# Changes to an antibody Fv designed against an archaeal DUF424 domain-containing protein

Target, a DUF424 domain-containing protein from Archaea: MSWFFIKLHTSPNGVVLAVCDAELLGKTIEAEDGLKLEVSEKFYGGEKVDEEELIRLLSEASFSNLLGEKAVKIAIDNGFAHPNSVISFGGVPHLIIMHL

Starting Fv, numbered sequentially along each chain: VH: EVQLQQSGAELVRPGASVKLSCTASGFTITEAAIHWVKQRPEQGLEWIGRIVPSSGNTRYAPKFQDKATITADTSSNTAYLQLSSLTSEDTAVYYCTRSGGLPPGDLDYWGQGTTLTVSS VL: DIQMTQTTSSLSASLGDRVTISCRASQDIRLNLNWYQQKPDGTVKLLIYYALILESGVPSRFSGSGSGTDYSLTISNLEQEDIATYFCQQGYSSRITFGGGTKLEIK

This is the structural model for those sequences.
Amino acid sequence: MSWFFIKLHTSPNGVVLAVCDAELLGKTIEAEDGLKLEVSEKFYGGEKVDEEELIRLLSEASFSNLLGEKAVKIAIDNGFAHPNSVISFGGVPHLIIMHL
Amino acid sequence: EVQLQQSGAELVRPGASVKLSCTASGFTITEAAIHWVKQRPEQGLEWIGRIVPSSGNTRYAPKFQDKATITADTSSNTAYLQLSSLTSEDTAVYYCTRSGGLPPGDLDYWGQGTTLTVSS
Amino acid sequence: DIQMTQTTSSLSASLGDRVTISCRASQDIRLNLNWYQQKPDGTVKLLIYYALILESGVPSRFSGSGSGTDYSLTISNLEQEDIATYFCQQGYSSRITFGGGTKLEIK
């Protein structure tokens, strides 16, 4: 069973769902140019959820920011985004979804 | 407390060089990227470039590629901006600021600014 | 490089008003848009990151909106302390760029 950290960033103009694979929270990813990018608790550090709850949250969000192989695969497999939208930070998949 | 403390005001002549400093406290500069930003009153904020102190890698805006050199000294927790061949166009306030998390590119702490005046 | 345009360079409003400051990117920046406040004394602080998210300690009367190329900052219930210049900035590219700024004055 895969686990994810999620955080809902509520604003008057929409909800941003931040998601990372649970094992990534608090780690530092080294980008191509040596830039260290922290998987910050400020942005990603919220509730721990399973795959079923993640899928439900993705269906309700205005925007989603997903980090990690497992989270990104779930979004692609459930039709929330096309694989061509996935980018990588230091080998870690990253996906931004605008839910109309 | 995260702080970026910048060196004091400089008055220099055209053609000279100057080196401005930015000392971090409350974090280690190897944990982040340090950016430099120029502000002339009429032109707003202009990004000069940044350094990743852990690797020494730099990136510059094209306008500053031949004007600016950004360095860091990790032992003193300090970043530097060197400006060469100074002209009146270099008269400005110079800020240092940091980034380093995801989502990338937000500049969350700023130094107080250093005023540089280039005068004949 | 990605050009950021704030077409309104200055704007005047009354205390208690709601104002909106616009920012346009030359290409889709996918919510990688930040807003900064520069007070008259030169102090700069981050207000909003990722287009929509309030930085810690920023009053809730500030809000961000937009997506794609078009973004806005809204300030409701203007207070005297909101006298400042407001800048947008894209973080999408490794070469970041700022908008030209919008100076807010209170009548």

All structures are predictions, and the binding changes come from a model scoring those interfaces rather than from measurement.

## Round 1: lysine in place of light Arg30 and light Tyr50

In CDR-L1, Arg30 lies against target Ile96 and hydrogen-bonds to its backbone. In CDR-L2, Tyr50 covers target Val16, Phe43 and Asn65, hydrogen-bonding to the last. The pair is predicted to weaken binding, so the starting design remains the parent, the best design so far. Lys30 only grazes Ile96 and Lys50 finds no lasting partner, suggesting that a flexible, charged chain replaces the ring poorly.

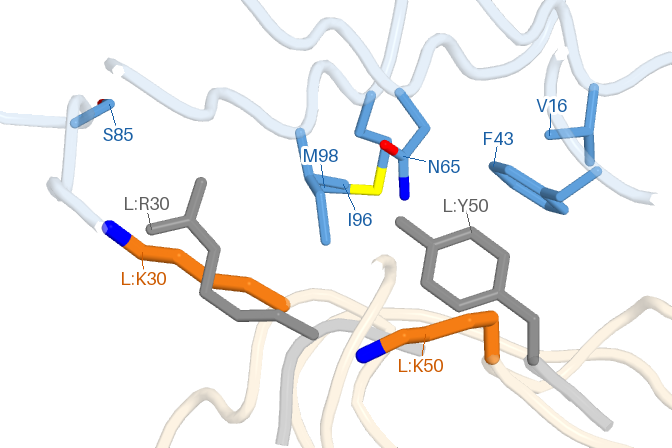
Light Lys30 and Lys50 near target Val16, Phe43, Asn65 and Ile96, with old side chains gray, new ones orange and target residues blue. These views use one predicted model apiece and draw its polar contacts as dashes; the text goes by what most predictions agree on, which may be fewer bonds.

## Round 2: glycine in place of heavy Ser54, arginine in place of light Leu31

Ser54 (CDR-H2) brushes target Gly34 and Lys36, while Leu31 (CDR-L1) rests against target Phe63. The variant ranks far lower. The model cannot place it reliably, leaving no contacts to explain why.

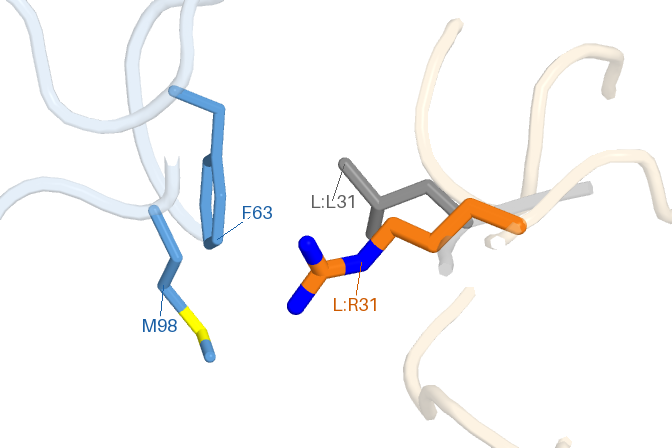
Light Leu31 changed to arginine, with target Phe63 and Met98.

## Round 3: histidine in place of heavy Gly101, phenylalanine in place of heavy Leu102

Both lie in CDR-H3. Gly101 skims target Leu37 and Glu38; Leu102 sits among target Leu37, Leu67 and Phe89, with a backbone hydrogen bond to Glu38. This design is a better predicted binder and becomes the parent. His101 meets target Ser40, while Phe102 keeps leucine's contacts, reaches target Tyr44 and His94, and adds a backbone bond to Ser40. The ring probably fills this hydrophobic pocket more completely, although either change may contribute.

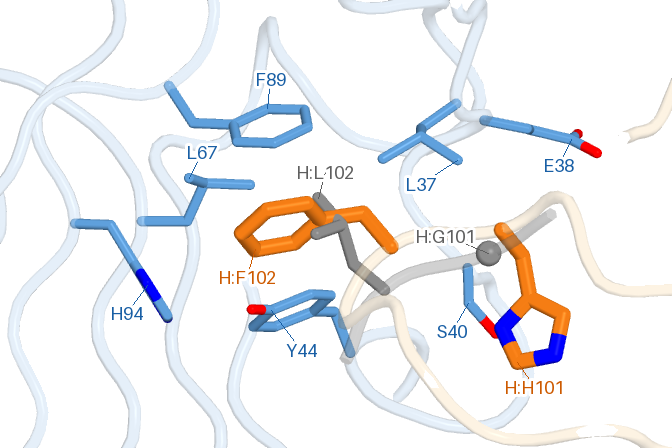
Heavy His101 and Phe102 with target Leu37, Ser40, Tyr44, Leu67, Phe89 and His94.

## Round 4: tyrosine in place of heavy Arg59 and heavy Phe102

Arg59 (CDR-H2) makes only slight contact with target Asp33 in this parent, and Phe102 fills the pocket. The result is far inferior by the score. Tyr59 leans on Asp33, but Tyr102 retains only target Leu37 and Phe89 and loses its backbone bonds. The pocket may accommodate a hydroxyl poorly.

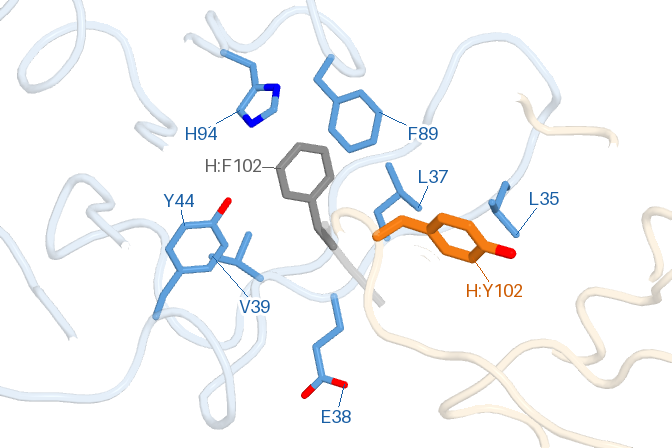
Heavy Phe102 changed to tyrosine, with target Leu37, Tyr44, Phe89 and His94.

## Round 5: leucine in place of light Asp28, lysine in place of light Tyr49

Asp28 (CDR-L1) has no regular partner; framework Tyr49 contacts target Lys42 and Phe43. Predicted binding is essentially unchanged, and the parent stays. Neither new residue engages the target, and light Tyr50 loses target Val16 and Asn65. Gains elsewhere, including a salt bridge from heavy Arg59 to target Glu32, may compensate.

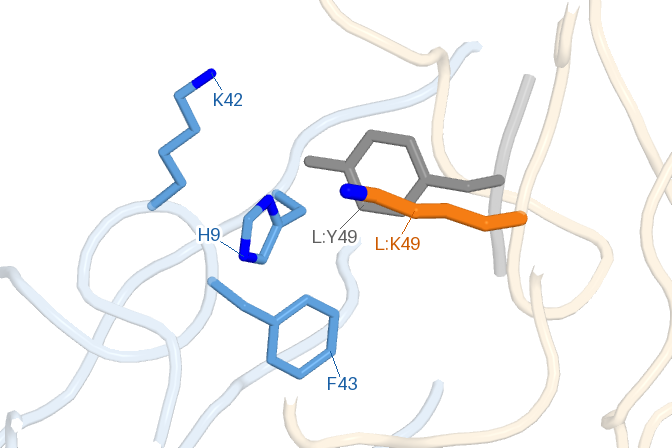
Light Tyr49 changed to lysine, with target His9, Lys42 and Phe43.

## Round 6: phenylalanine in place of light Tyr50

Tyr50 spans target Val16, Phe43 and Asn65, with a hydrogen bond to Asn65. Removing its hydroxyl is predicted to strengthen binding, and the change is carried forward. Phe50 keeps Val16 and Asn65 and exchanges Phe43 for target Ile96, while light Ile53 gains Val16. Nonpolar packing here appears to be worth more than the hydrogen bond.

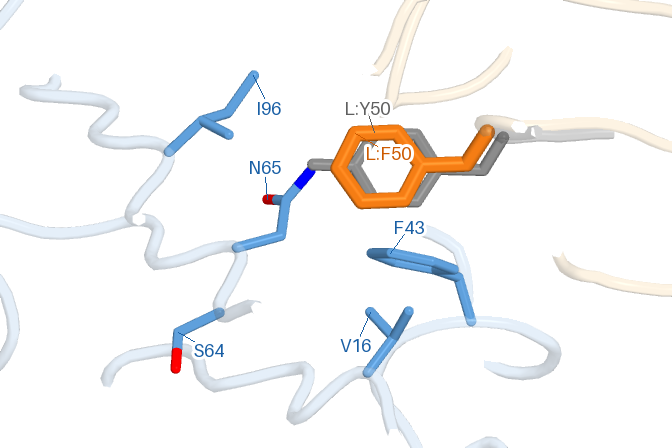
Light Tyr50 changed to phenylalanine, with target Val16, Phe43, Asn65 and Ile96.

## Round 7: glutamine in place of heavy Pro103, phenylalanine in place of light Leu31

Pro103 (CDR-H3) lies against target Phe43, and Leu31 against target Phe63. The variant is a much poorer predicted binder. Phe31 keeps Phe63 and adds target Ile96, but Gln103 leaves Phe43, and heavy Phe102 loses its backbone bond to target Ser40. Proline's rigidity may help shape the loop, though the light-chain change could also be costly.

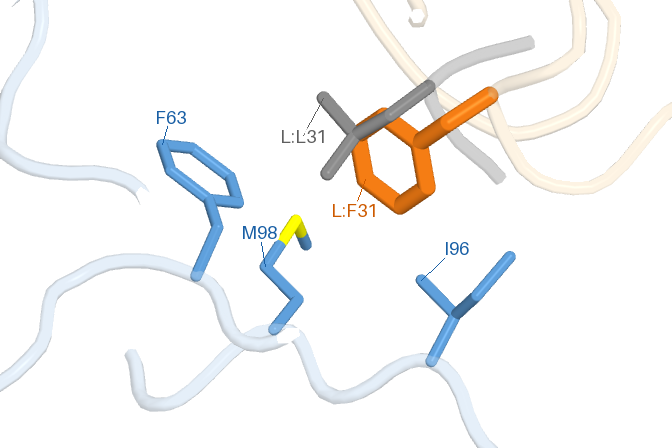
Light Leu31 changed to phenylalanine, with target Phe63, Ile96 and Met98.

## Round 8: valine in place of light Tyr49, glycine in place of light Phe50

Tyr49 touches target Lys42 and Phe43; Phe50 covers target Val16, Asn65 and Ile96. Together the changes rank far below the parent. Neither smaller residue holds a contact. Since round 5 tolerated losing Tyr49, removal of the Phe50 ring is the likelier cause.

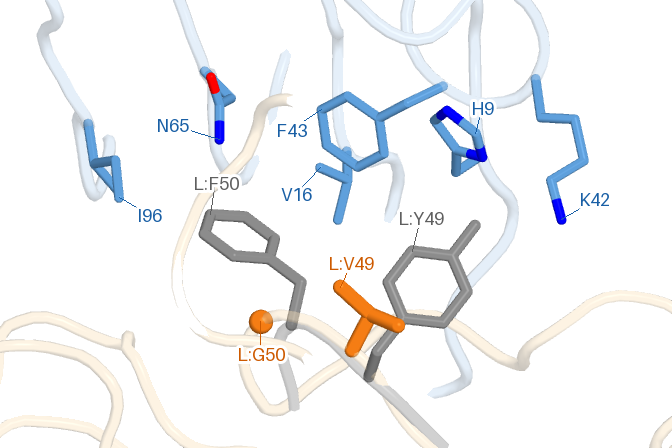
Light Val49 and Gly50 with target Val16, Lys42, Phe43, Asn65 and Ile96.

## Round 9: isoleucine in place of heavy His101, methionine in place of light Phe50

His101 now only skims target Leu37, Glu38 and Ser40, whereas Phe50 sits against target Val16, Asn65 and Ile96. Binding is predicted to weaken sharply. Ile101 meets Ser40, but Met50 loses Val16 and scarcely reaches the others. Hydrophobicity without a flat ring seems insufficient at light 50.

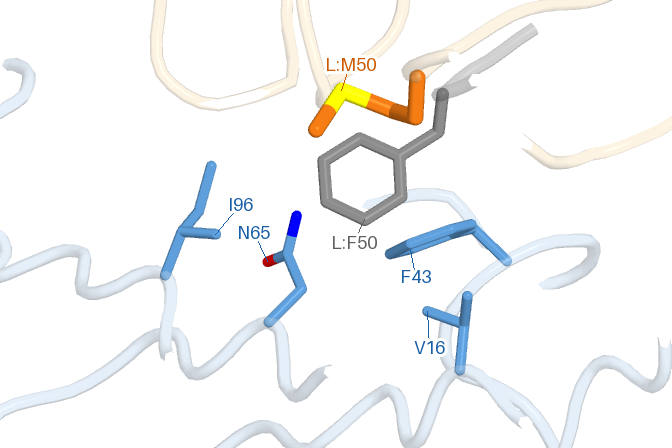
Light Phe50 changed to methionine, with target Val16, Phe43, Asn65 and Ile96.

## Round 10: lysine in place of heavy Pro104, leucine in place of light Arg30

Pro104 (CDR-H3) contacts target Leu37 and Phe89. Arg30 hydrogen-bonds to the target Ile96 backbone and touches target Met98. Superior by the score, this variant becomes the parent. Lys104 lies along target Leu35 and Leu37, presumably using its aliphatic stem, and Leu30 settles against Ile96. Heavy Ser54 gains a hydrogen bond to target Lys36 and heavy Arg59 a salt bridge to target Asp33, although heavy Phe102 loses its bond to target Ser40. Better nonpolar fit may explain the gain, but neither change is tested alone.

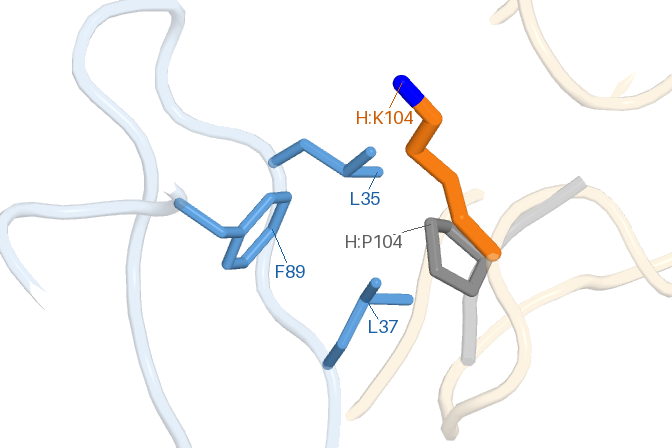
Heavy Pro104 changed to lysine, with target Leu35, Leu37 and Phe89.

## Round 11: phenylalanine in place of light Asn32

Asn32 (CDR-L1) is in marginal contact with target Ile96. The variant ranks about level with the parent, which is retained. Phe32 presses against Ile96, but heavy Lys104 loses target Leu35 and Leu37, perhaps cancelling the benefit.

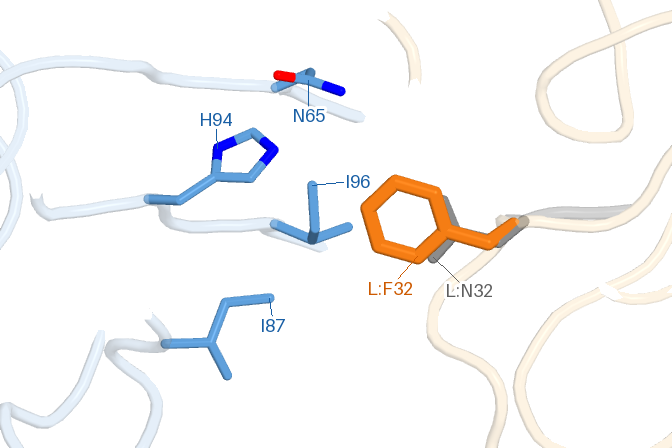
Light Asn32 changed to phenylalanine, with target Asn65, Ile87, His94 and Ile96.

## Round 12: lysine in place of heavy Arg50, valine in place of light Phe50

Arg50 (CDR-H2) forms a salt bridge with target Asp33, and Phe50 covers target Val16, Asn65 and Ile96. A much poorer predicted binder results. Lys50 keeps the charge but not the bridge, heavy Arg59 also loses its bridge, and Val50 touches only target Phe43. Both replacements may be too short to preserve the original contacts.

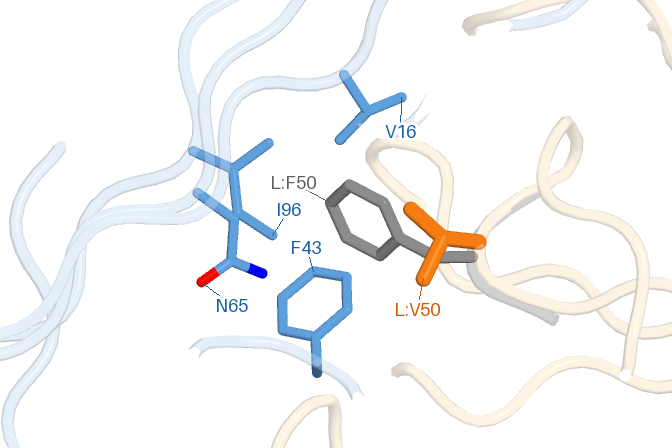
Light Phe50 changed to valine, with target Val16, Phe43, Asn65 and Ile96.

## Round 13: valine in place of heavy Pro103, glutamine in place of light Glu55

Pro103 rests against target Phe43, while Glu55 (CDR-L2) forms a salt bridge with target Lys42. This pair ranks far lower. No dependable binding arrangement emerges, so the loss of proline's rigidity and of glutamate's charge remain only possible explanations.

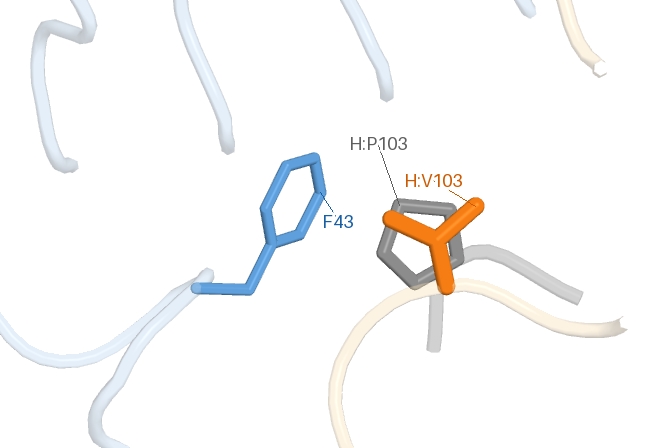
Heavy Pro103 changed to valine, with target Phe43.

## Round 14: serine in place of heavy His101, tyrosine in place of light Phe50

His101 contacts target Glu38 and Ser40; Phe50 contacts target Val16, Asn65 and Ile96. By the score, the variant is inferior. Ser101 keeps only Glu38, and Tyr50 regains target Phe43 and the Asn65 hydrogen bond at the expense of Ile96. This reverses round 6 and probably accounts for some of the decline.

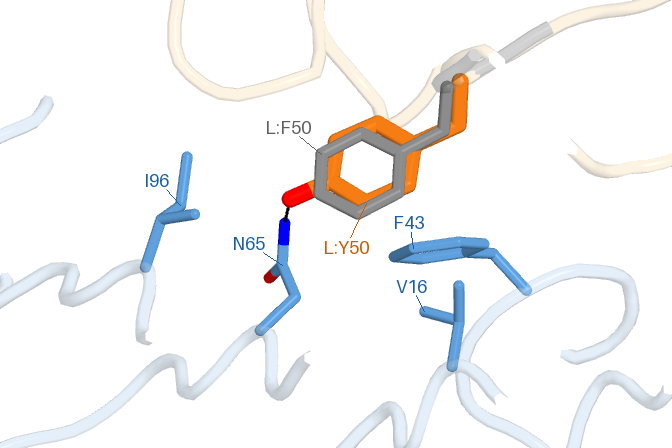
Light Phe50 changed to tyrosine, with target Val16, Phe43, Asn65 and Ile96.

## Round 15: arginine in place of heavy Gly100, tyrosine in place of heavy Phe102

Both CDR-H3 residues form backbone hydrogen bonds with target Glu38, and Phe102's pocket now includes target Ile29 and Val39. The changes are predicted to weaken binding greatly. Arg100 adds a salt bridge to Glu38, and Tyr102 hydrogen-bonds to target His94 and Ser40 but loses Ile29, Val39 and Tyr44. As in round 4, tyrosine seems to fit less completely, and the new polar bonds apparently do not compensate.

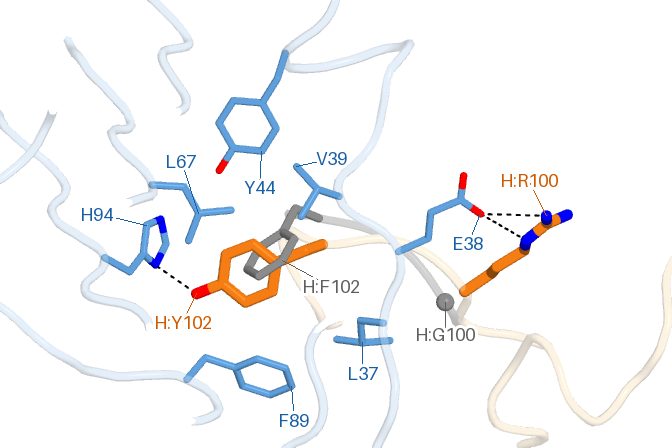
Heavy Arg100 and Tyr102 with target Leu37, Glu38, Val39, Tyr44 and His94.

## Round 16: tyrosine in place of light Phe50, phenylalanine in place of light Leu52

Phe50 covers target Val16, Asn65 and Ile96, and Leu52 (CDR-L2) touches target Asn13, Gly14 and Phe63. The design falls far lower in rank. Tyr50 hydrogen-bonds to Asn65 but again loses Ile96, while Phe52 trades Asn13 for Val16. Neighbouring rings may crowd each other around Val16.

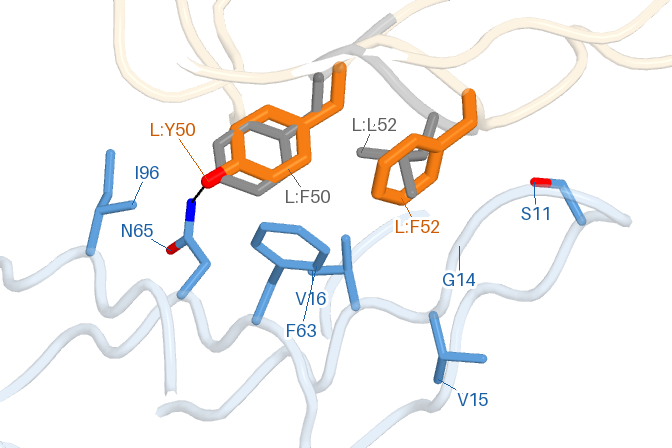
Light Tyr50 and Phe52 with target Gly14, Val16, Phe63, Asn65 and Ile96.

## The final design and what the predictions favor

The round 10 design is best overall, a far better predicted binder than the start, with a confidently modelled interface. It carries heavy His101, Phe102 and Lys104, and light Leu30 and Phe50.

Final sequence: VH: EVQLQQSGAELVRPGASVKLSCTASGFTITEAAIHWVKQRPEQGLEWIGRIVPSSGNTRYAPKFQDKATITADTSSNTAYLQLSSLTSEDTAVYYCTRSGHFPKGDLDYWGQGTTLTVSS VL: DIQMTQTTSSLSASLGDRVTISCRASQDILLNLNWYQQKPDGTVKLLIYFALILESGVPSRFSGSGSGTDYSLTISNLEQEDIATYFCQQGYSSRITFGGGTKLEIK

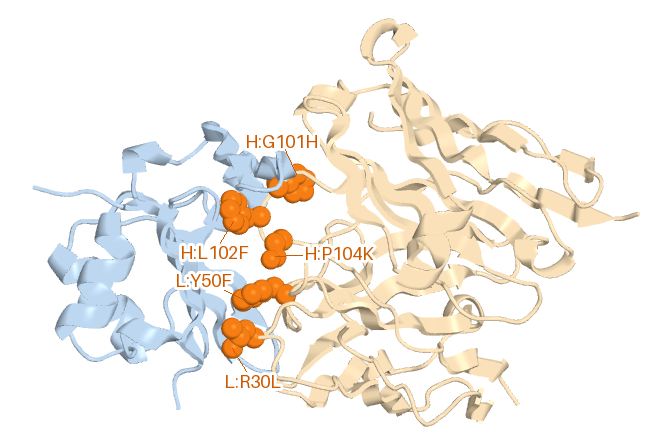
The final complex, with the target pale blue, the binder pale orange and side chains differing from the start as orange spheres.

The predictions favor phenylalanine at heavy 102, in the target pocket around Leu37, Tyr44, Leu67 and Phe89, and at light 50, over target Val16, Asn65 and Ile96. Only the light-chain preference is isolated by a single change. Around these rings, they favor nonpolar contact from heavy Pro103 to target Phe43, light Leu30 to Ile96, light Leu31 to Phe63, and heavy Lys104's stem to Leu35 and Leu37. The best design also keeps CDR-H3 backbone bonds to target Glu38, heavy Arg50 and Arg59 paired with target Asp33, and light Glu55 paired with target Lys42.

On this evidence, mostly from paired changes, a binder should avoid tyrosine at either ring position, small or flexible residues at light 50, and replacement of heavy Pro103 or light Leu31. Adding polar bonds at the expense of hydrophobic fit is not predicted to help.